Engineer: The target is the addiction module toxin RelE: MTPRTQEKLRYAVAILETVQPIPTKFVKKLTNTDFYELRVSVDNEVRVILFAADNENINLASSVVLLNGFVKKSTKDYDKEITKAINILRRLL

The starting antibody Fv, numbered sequentially along each chain, is: VH: QVQLVQSGAEVKKPGASVKVSCKASGYTFTKSSLHWVRQAPGQGLEWMGRIFINLGLAKYAPRLQDRVTMTRDTSTSTVYMELSSLRSEDTAVYYCARIYVKERRDYWGQGTTVTVSS VL: DVVMTQSPLSLPVTLGQPASISCKSSQSPLGRGRNPRLHWFQQRPGQSPRRLIYKVSDQSSGVPDRFSGSGSGTDFTLKISRVEAEDVGVYYCMQQYPFTATFGQGTRLEIK

A model of the two together, with the target as the first chain:
Amino acid sequence: MTPRTQEKLRYAVAILETVQPIPTKFVKKLTNTDFYELRVSVDNEVRVILFAADNENINLASSVVLLNGFVKKSTKDYDKEITKAINILRRLL
Amino acid sequence: QVQLVQSGAEVKKPGASVKVSCKASGYTFTKSSLHWVRQAPGQGLEWMGRIFINLGLAKYAPRLQDRVTMTRDTSTSTVYMELSSLRSEDTAVYYCARIYVKERRDYWGQGTTVTVSS
Amino acid sequence: DVVMTQSPLSLPVTLGQPASISCKSSQSPLGRGRNPRLHWFQQRPGQSPRRLIYKVSDQSSGVPDRFSGSGSGTDFTLKISRVEAEDVGVYYCMQQYPFTATFGQGTRLEIK
């Protein structure tokens, strides 16, 4: 991960931690799943799968868990990454 | 109108299993989680675990994780807690509860007494 | 594992006098916007518990103003400004993490 991408990711995490409601530029619901994505687009489209632990609406949750990150190359990446996210949750649980 | 209604009292022998149900109404069942909490006679509250209903996944208290299973049936809006290999110290009142930090009110079931005796 | 330690475990109080219950956590509660997920519950004799205070200091619905919560870091306090007869019961703090939760041992409040 490049230094520029790392900096933008830190900024996006800071927005997630401090801003309510979270701007849709940074976080979107993954349709037909229990997850959200944190979005960072610099050189690549970097995504981090998020789980809102105490409410499915991320703007209502007091805790948000960061699961897996990936570089989005196609929409097919989501099926694989959602499966990984579920497995990470199982290990955390 | 949020209600959590639990199944009735159970009497069990050591080594058996018990399955307690908790039927939820008055809110969107799959959009939240439910906690299970027990209380032995004269003792404090012990958190047993939490089920994330939409995922069907649960987190259990470490002391109980080998013996407890939490499941749900979305078609009946019901959560189940099953405790196996029962011992006399499992005698308790078992509660399901909706405890959510963005709501100004929590909701508890009426409690289910489970008695484990020889 | 998180351990929640309450003190005192037994609290006899004269009607109309203040009461204070302490809760100490082995780890800081987590929460967005610096709102620790530390809650207080009351259990009256023969009843299910109910939440009095959530996120350290926010009052739950229907809770009298005489109940207040405070604290930060790992140290938290529930105060009752003037104890009434209906306040008899056991009080629990609970720390909530994203996946888990832990109750304190409870404090039995009694009228002298």

Analyst: Every structure and every shift in binding here comes from prediction, not measurement.

Engineer: The first trial is heavy F52Y/Y100N. What does it do to affinity?

Analyst: The start has no reliable pose to read contacts from. The pair raises predicted affinity greatly and becomes the baseline. Heavy Tyr52 rests against target Phe51, Ala53 and Leu93 and hydrogen-bonds to the Ala53 backbone, while heavy Asn100 bonds to target Glu56. The added hydroxyl may anchor the ring, though neither swap is isolated.

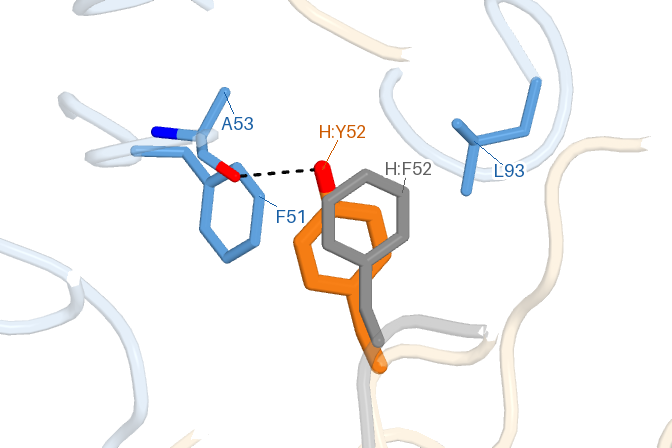
Heavy F52Y is shown with the old side chain gray, the new one orange, and target Phe51, Ala53 and Leu93 blue. Throughout, dashed lines are the polar contacts of just the one model drawn; the discussion ignores those that don't recur across predictions.

Engineer: Heavy Tyr52 holds that patch, heavy Lys59 touches target Leu93, and light Pro98 meets target Ser63. With heavy Y52T/heavy K59L/light P98N, would binding remain the same?

Analyst: No, predicted binding would fall sharply. No dependable pose remains, so the lost aromatic ring is only one possible cause.

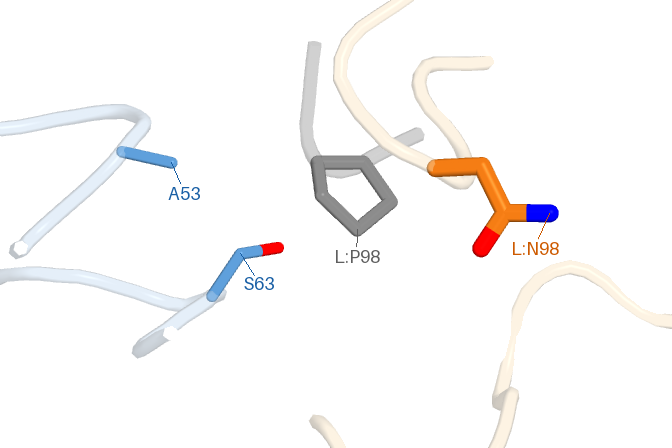
Light P98N is overlaid on the baseline pose beside target Ala53 and Ser63.

Engineer: Light Arg32 bonds to the target backbone at Leu16, Ile58, Ala61 and Ser62. Is heavy Y52F/light R32N an improvement or a regression?

Analyst: A large predicted regression, with no trustworthy pose. Phenylalanine lacks the hydroxyl and asparagine lacks arginine's reach, so either could cost hydrogen bonds.

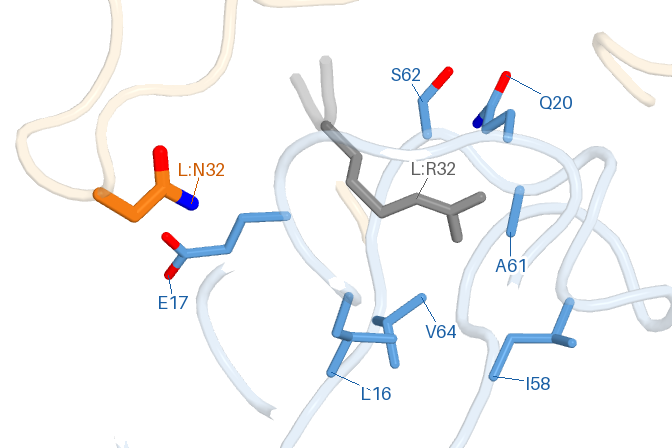
Light R32N is overlaid on the baseline pose near target Leu16, Ile58, Ala61 and Ser62.

Engineer: Light Arg37 bonds to target Ser63, which light Tyr97 grazes. Would heavy Y52I/light R37Y/light Y97R leave binding unaffected?

Analyst: No, predicted binding would drop steeply, and the binder cannot be placed reliably. Each variant lacking heavy Tyr52 shares that problem, which suggests an anchoring role, although other swaps always accompany its loss.

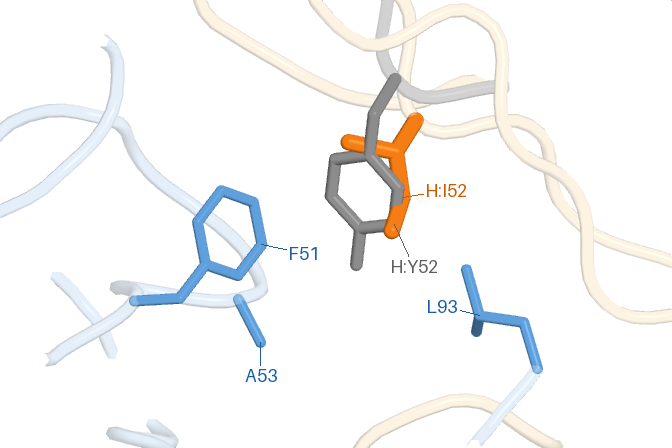
Heavy Y52I appears with target Phe51, Ala53 and Leu93.

Engineer: Heavy Asn54 bonds to target Asp34, and the heavy Val101 backbone to target Asp54 and Asn55. Does heavy N54R/V101T reduce binding?

Analyst: No, it increases predicted binding, and both swaps join the baseline. Heavy Arg54 lies against target Thr33 and forms a salt bridge with Asp34, while heavy Thr101 only brushes target Asn55 and Leu60. The charge pairing is a plausible reason, but the swaps are not separated.

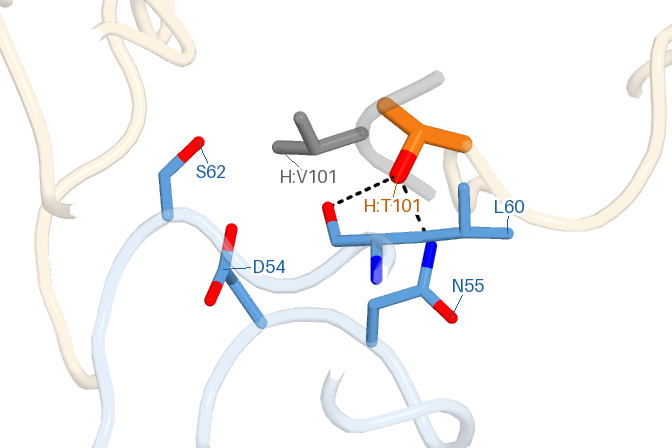
Heavy V101T appears with target Asp54, Asn55 and Leu60.

Engineer: Heavy R54E/light F99H alters that bridge and a ring lying against target Phe51, Ala53, Leu89 and Leu93. Does the binder hold on any differently?

Analyst: Yes, its predicted hold is far weaker, with no credible pose. Glutamate may repel target Asp34, and the more polar histidine may suit the hydrophobic patch poorly.

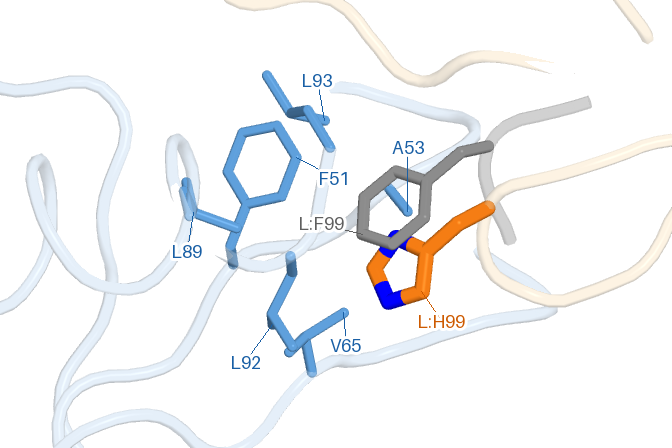
Light F99H appears with target Phe51, Ala53, Leu89 and Leu93.

Engineer: Heavy Leu55 sits against target Phe35, Phe51 and Ile86, and light Gly31 skims target Ser62. What does heavy L55I/light G31E do to affinity?

Analyst: It reduces predicted affinity. Both new residues make only glancing contacts, and light Arg37 loses its bond to target Ser63. Isoleucine branches closer to the backbone and may fit the target's aromatic rings less well.

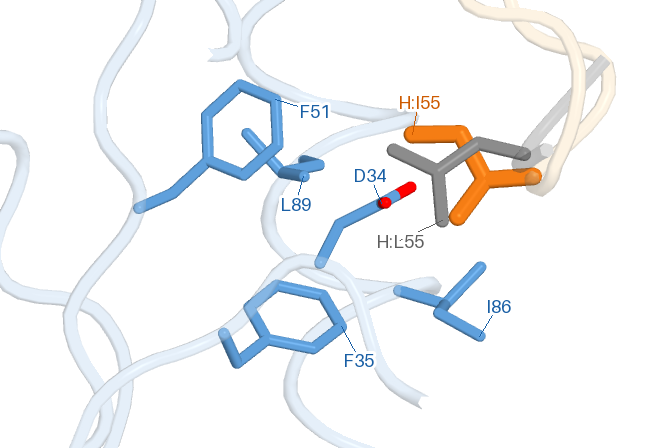
Heavy L55I appears with target Phe35, Phe51 and Ile86.

Engineer: In this baseline, light Arg32 leans on target Glu17. If light R32P were the only difference, would binding remain the same?

Analyst: No, predicted binding would decrease greatly. Proline hardly reaches target Glu17, and heavy Leu55 loses target Ile86. Removing a positive charge near glutamate and constraining the loop could both matter.

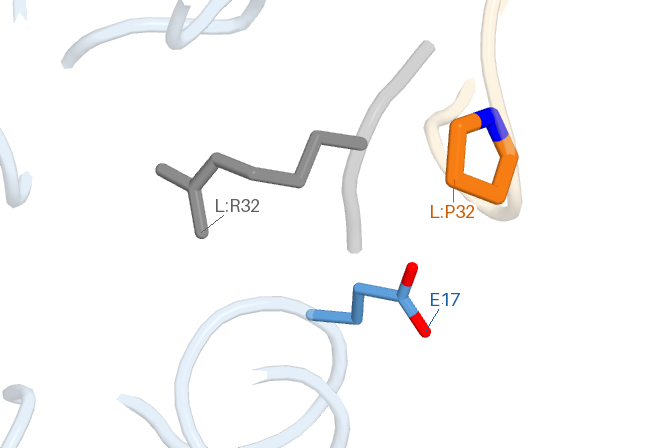
Light R32P appears beside target Glu17, with the old binder overlaid on the new pose.

Engineer: Light Asn35 bonds to target Gln20 and Ser62. Is light R32P/N35I an improvement or a regression over the baseline?

Analyst: A predicted regression. Neither new residue keeps a steady target contact, which probably accounts for it. The contacts do not explain why it is milder than with proline alone.

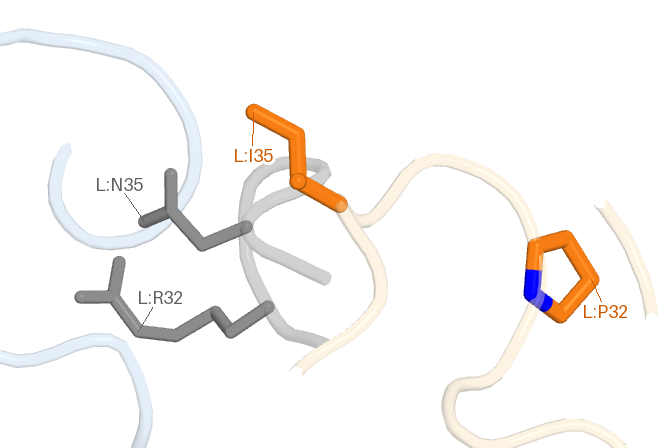
Light R32P/N35I appears with the old binder overlaid on the new pose and no target residue close enough to draw.

Engineer: Heavy Leu57 lies along target Leu89, Arg90 and Leu93. Would heavy R54N/heavy L57M/light R32Y, which also replaces the arginines facing target Asp34 and Glu17, leave binding unaffected?

Analyst: No, modelled binding would drop. Heavy Asn54 offers target Asp34 a hydrogen bond instead of a salt bridge, heavy Met57 misses target Leu89, and light Tyr32 still touches target Glu17. Lost charge and looser packing may both contribute.

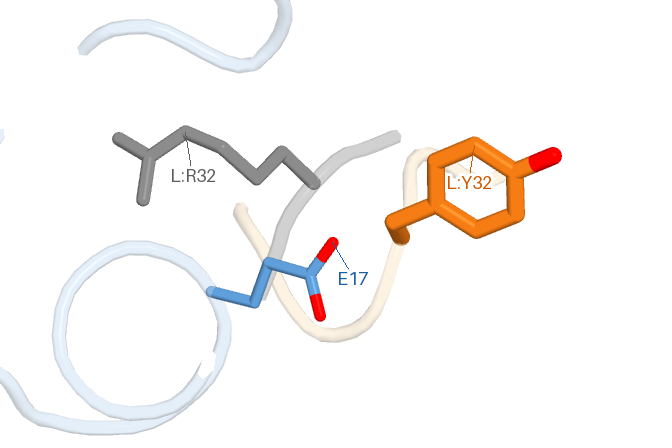
Light R32Y appears beside target Glu17, with the old binder overlaid on the new pose.

Engineer: Light Gly31 only skims target Ser62. Does light G31Y reduce binding?

Analyst: Yes, it reduces predicted binding. Tyrosine finds no lasting partner. Light Arg34 gains bonds to the target backbone, but light Arg32 and Asn35 lose packing against target Glu17 and Ser62, respectively. Glycine may permit a loop shape that larger residues disturb.

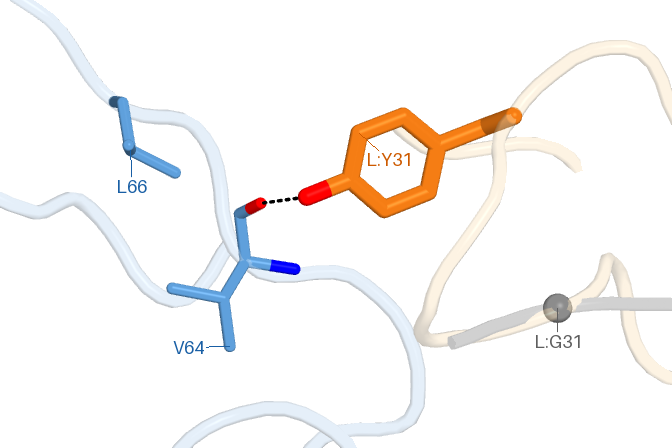
Light G31Y appears near target Val64 and Leu66, with the old binder overlaid on the new pose.

Engineer: Light Ala101, in CDR-L3, has no steady target contact. With light A101L, does the binder hold on any differently?

Analyst: Yes, it is predicted to hold on better, and this becomes the baseline. Leucine has no steady contact either, while light Arg32 replaces light Asn35 against target Ser62. The effect may be indirect, through loop support, but the contacts do not settle it.

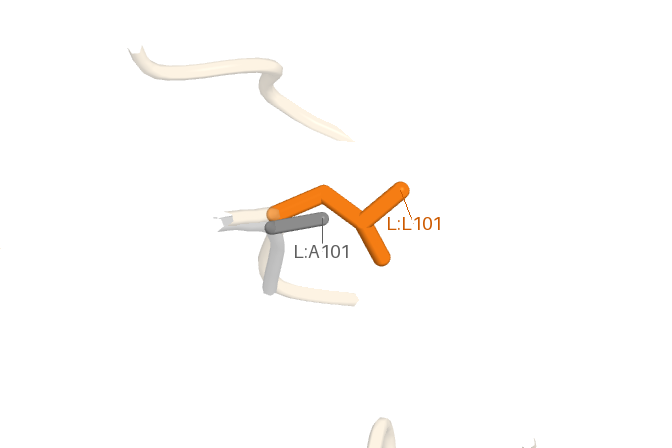
Light A101L appears with no target residue close enough to draw.

Engineer: Heavy Thr101 now bonds to target Asn55, and light Arg32 to the target backbone at Leu16, Ile58, Ala61 and Ser62. What does heavy T101V/light R32P do to affinity?

Analyst: It reduces computed affinity. Heavy Val101 regains its backbone bonds with target Asp54 and Asn55, but light Pro32 loses steady contact and light Gly33 loses its bond to target Glu17. The damage to CDR-L1 seems to outweigh any gain.

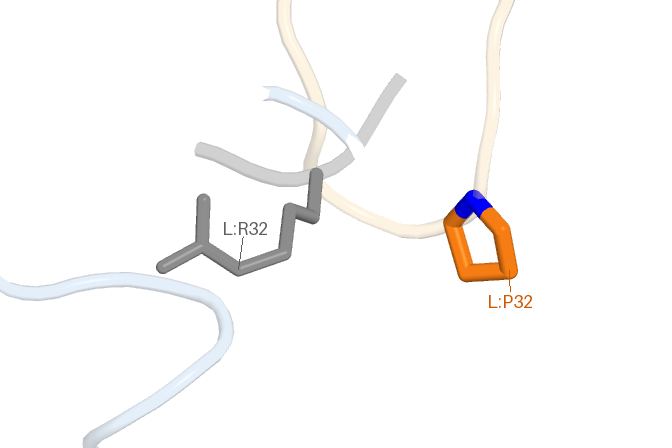
Light R32P appears with the old binder overlaid on the new pose and no target residue within drawing range.

Engineer: Heavy Lys31 grazes target Glu56, heavy Lys59 bonds to the target Leu93 backbone, and light Gln96 brushes target Asp54. With heavy K31R/heavy K59V/light Q96R, would binding remain the same?

Analyst: No, it is expected to decrease. Heavy Arg31 gains a salt bridge with target Glu56, and light Arg96 bonds to the target Asp54 backbone. Heavy Val59 touches target Leu93 without the hydrogen bond, a loss that may outweigh both additions.

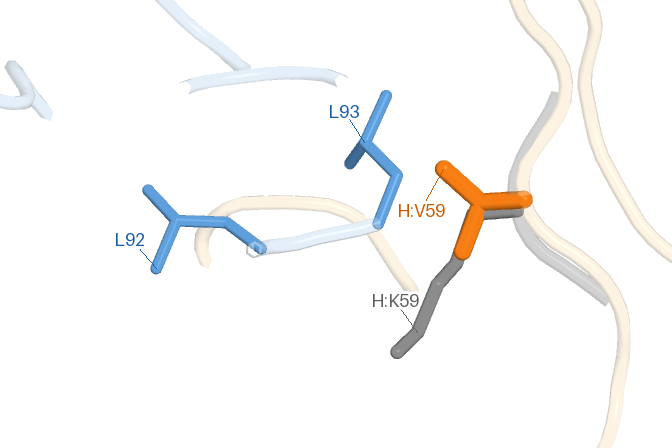
Heavy K59V appears with target Leu92 and Leu93.

Engineer: Heavy Arg50 bonds to the target Ala53 backbone, and light Gly33 pairs backbone to backbone with target Glu17. Is heavy R50Y/light G33Y an improvement or a regression?

Analyst: A large predicted regression. Heavy Tyr50 merely grazes target Leu93, while light Tyr33 spreads over target Glu17 to Gln20 and bonds to the Val19 backbone. Both original bonds vanish, and the added surface apparently cannot compensate.

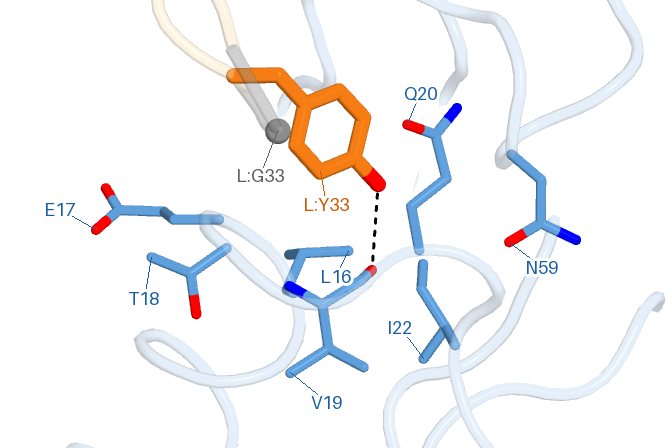
Light G33Y appears with target Glu17, Thr18, Val19 and Gln20.

Engineer: Heavy Lys59 both touches target Leu93 and bonds to its backbone. Is it true that heavy K59M would leave binding unaffected?

Analyst: No, predicted binding would drop sharply. Methionine keeps the packing but, like valine, loses the bond. Leu93 ends the target chain, so lysine's positive charge may suit its terminal carboxylate.

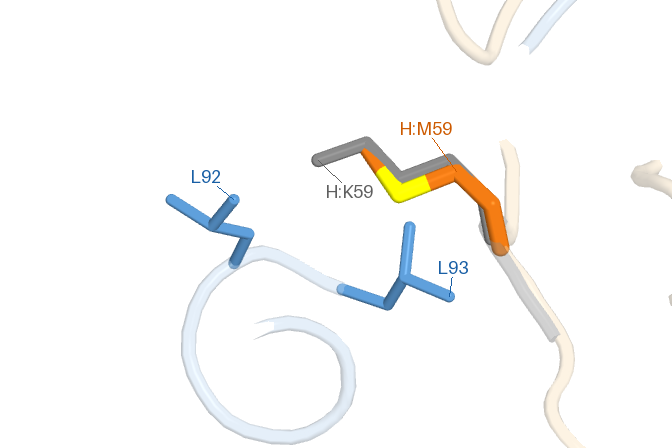
Heavy K59M appears with target Leu92 and Leu93.

Engineer: Heavy Leu57 covers target Leu89, Arg90 and Leu93, and light Arg37 touches target Ser62 and bonds to Ser63. Does heavy L57I/light R37H reduce binding?

Analyst: Yes, modelled binding falls. Heavy Ile57 misses target Leu89, as methionine does, and light His37 keeps target Ser62 but loses the Ser63 bond. Either loss could be responsible.

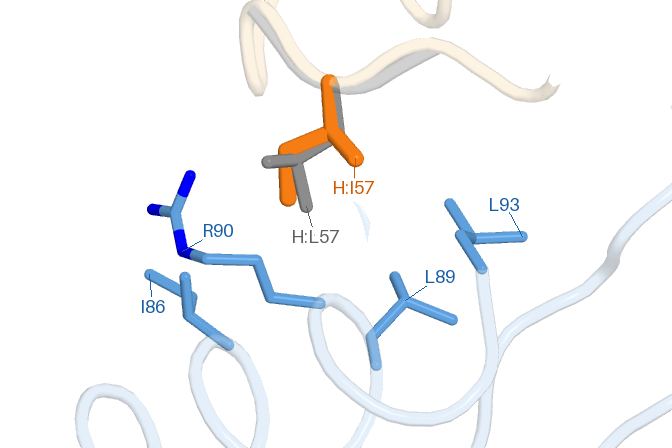
Heavy L57I appears with target Leu89, Arg90 and Leu93.

Engineer: Heavy Lys31 and Asn100 just brush target Glu56 and Asn55, respectively, and light Pro29 has no steady contact. With heavy K31S/heavy N100Y/light P29L, does the binder hold on any differently?

Analyst: Yes, its predicted hold improves, and all three swaps are kept. Heavy Tyr100 rests against target Glu56 and bonds to it, heavy Ser31 only brushes it, and light Leu29 makes no steady contact. Light Asn35 gains contacts with target Asn59, Leu60 and Ala61, so either chain could supply the benefit. Tyrosine's return also suggests that the first trial's gain owes more to heavy Tyr52.

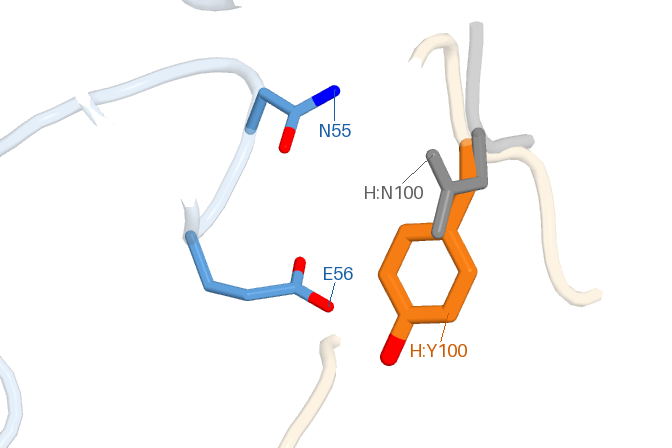
Heavy N100Y appears with target Asn55 and Glu56.

Engineer: Which design is best overall?

Analyst: That one, predicted to bind far better than the start. It carries heavy K31S/F52Y/N54R/V101T and light P29L/A101L: VH: QVQLVQSGAEVKKPGASVKVSCKASGYTFTSSSLHWVRQAPGQGLEWMGRIYIRLGLAKYAPRLQDRVTMTRDTSTSTVYMELSSLRSEDTAVYYCARIYTKERRDYWGQGTTVTVSS VL: DVVMTQSPLSLPVTLGQPASISCKSSQSLLGRGRNPRLHWFQQRPGQSPRRLIYKVSDQSSGVPDRFSGSGSGTDFTLKISRVEAEDVGVYYCMQQYPFTLTFGQGTRLEIK

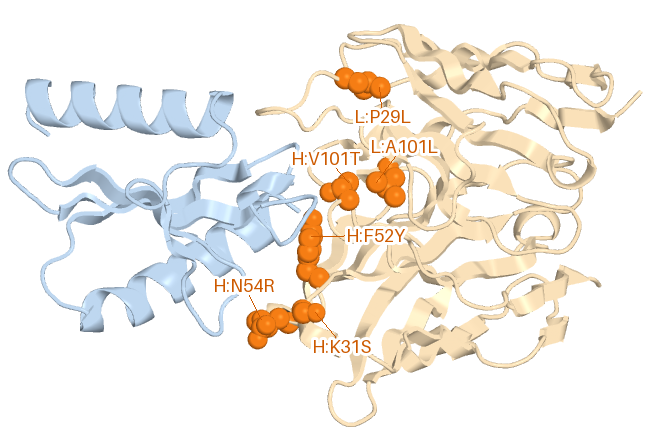
The final complex shows the target in pale blue, the binder in pale orange, and side chains that differ from the start as orange spheres.

Engineer: What does this target want from a binder?

Analyst: The predictions favor hydrophobic cover over target Phe51, Ile86, Leu89 and Leu93, supplied by heavy Tyr52, Leu55 and Leu57 and light Phe99. Around it they favor hydrogen-bond donors with reach: heavy Tyr52 and Lys59 for the target Ala53 and Leu93 backbones, light Arg32 for the target backbone at Leu16, Ile58 and Ala61, and light Arg37 for target Ser63. Heavy Arg54 and Tyr100 meet the target's acidic Asp34 and Glu56.

Single swaps support heavy Lys59 and light Gly31, Arg32 and Leu101, while the other preferences are inferred from combined swaps. The predictions argue against proline at light 32, bulk at the CDR-L1 glycines, a nonpolar residue at heavy 59, an acid facing target Asp34, and trading established hydrogen bonds for more surface contact.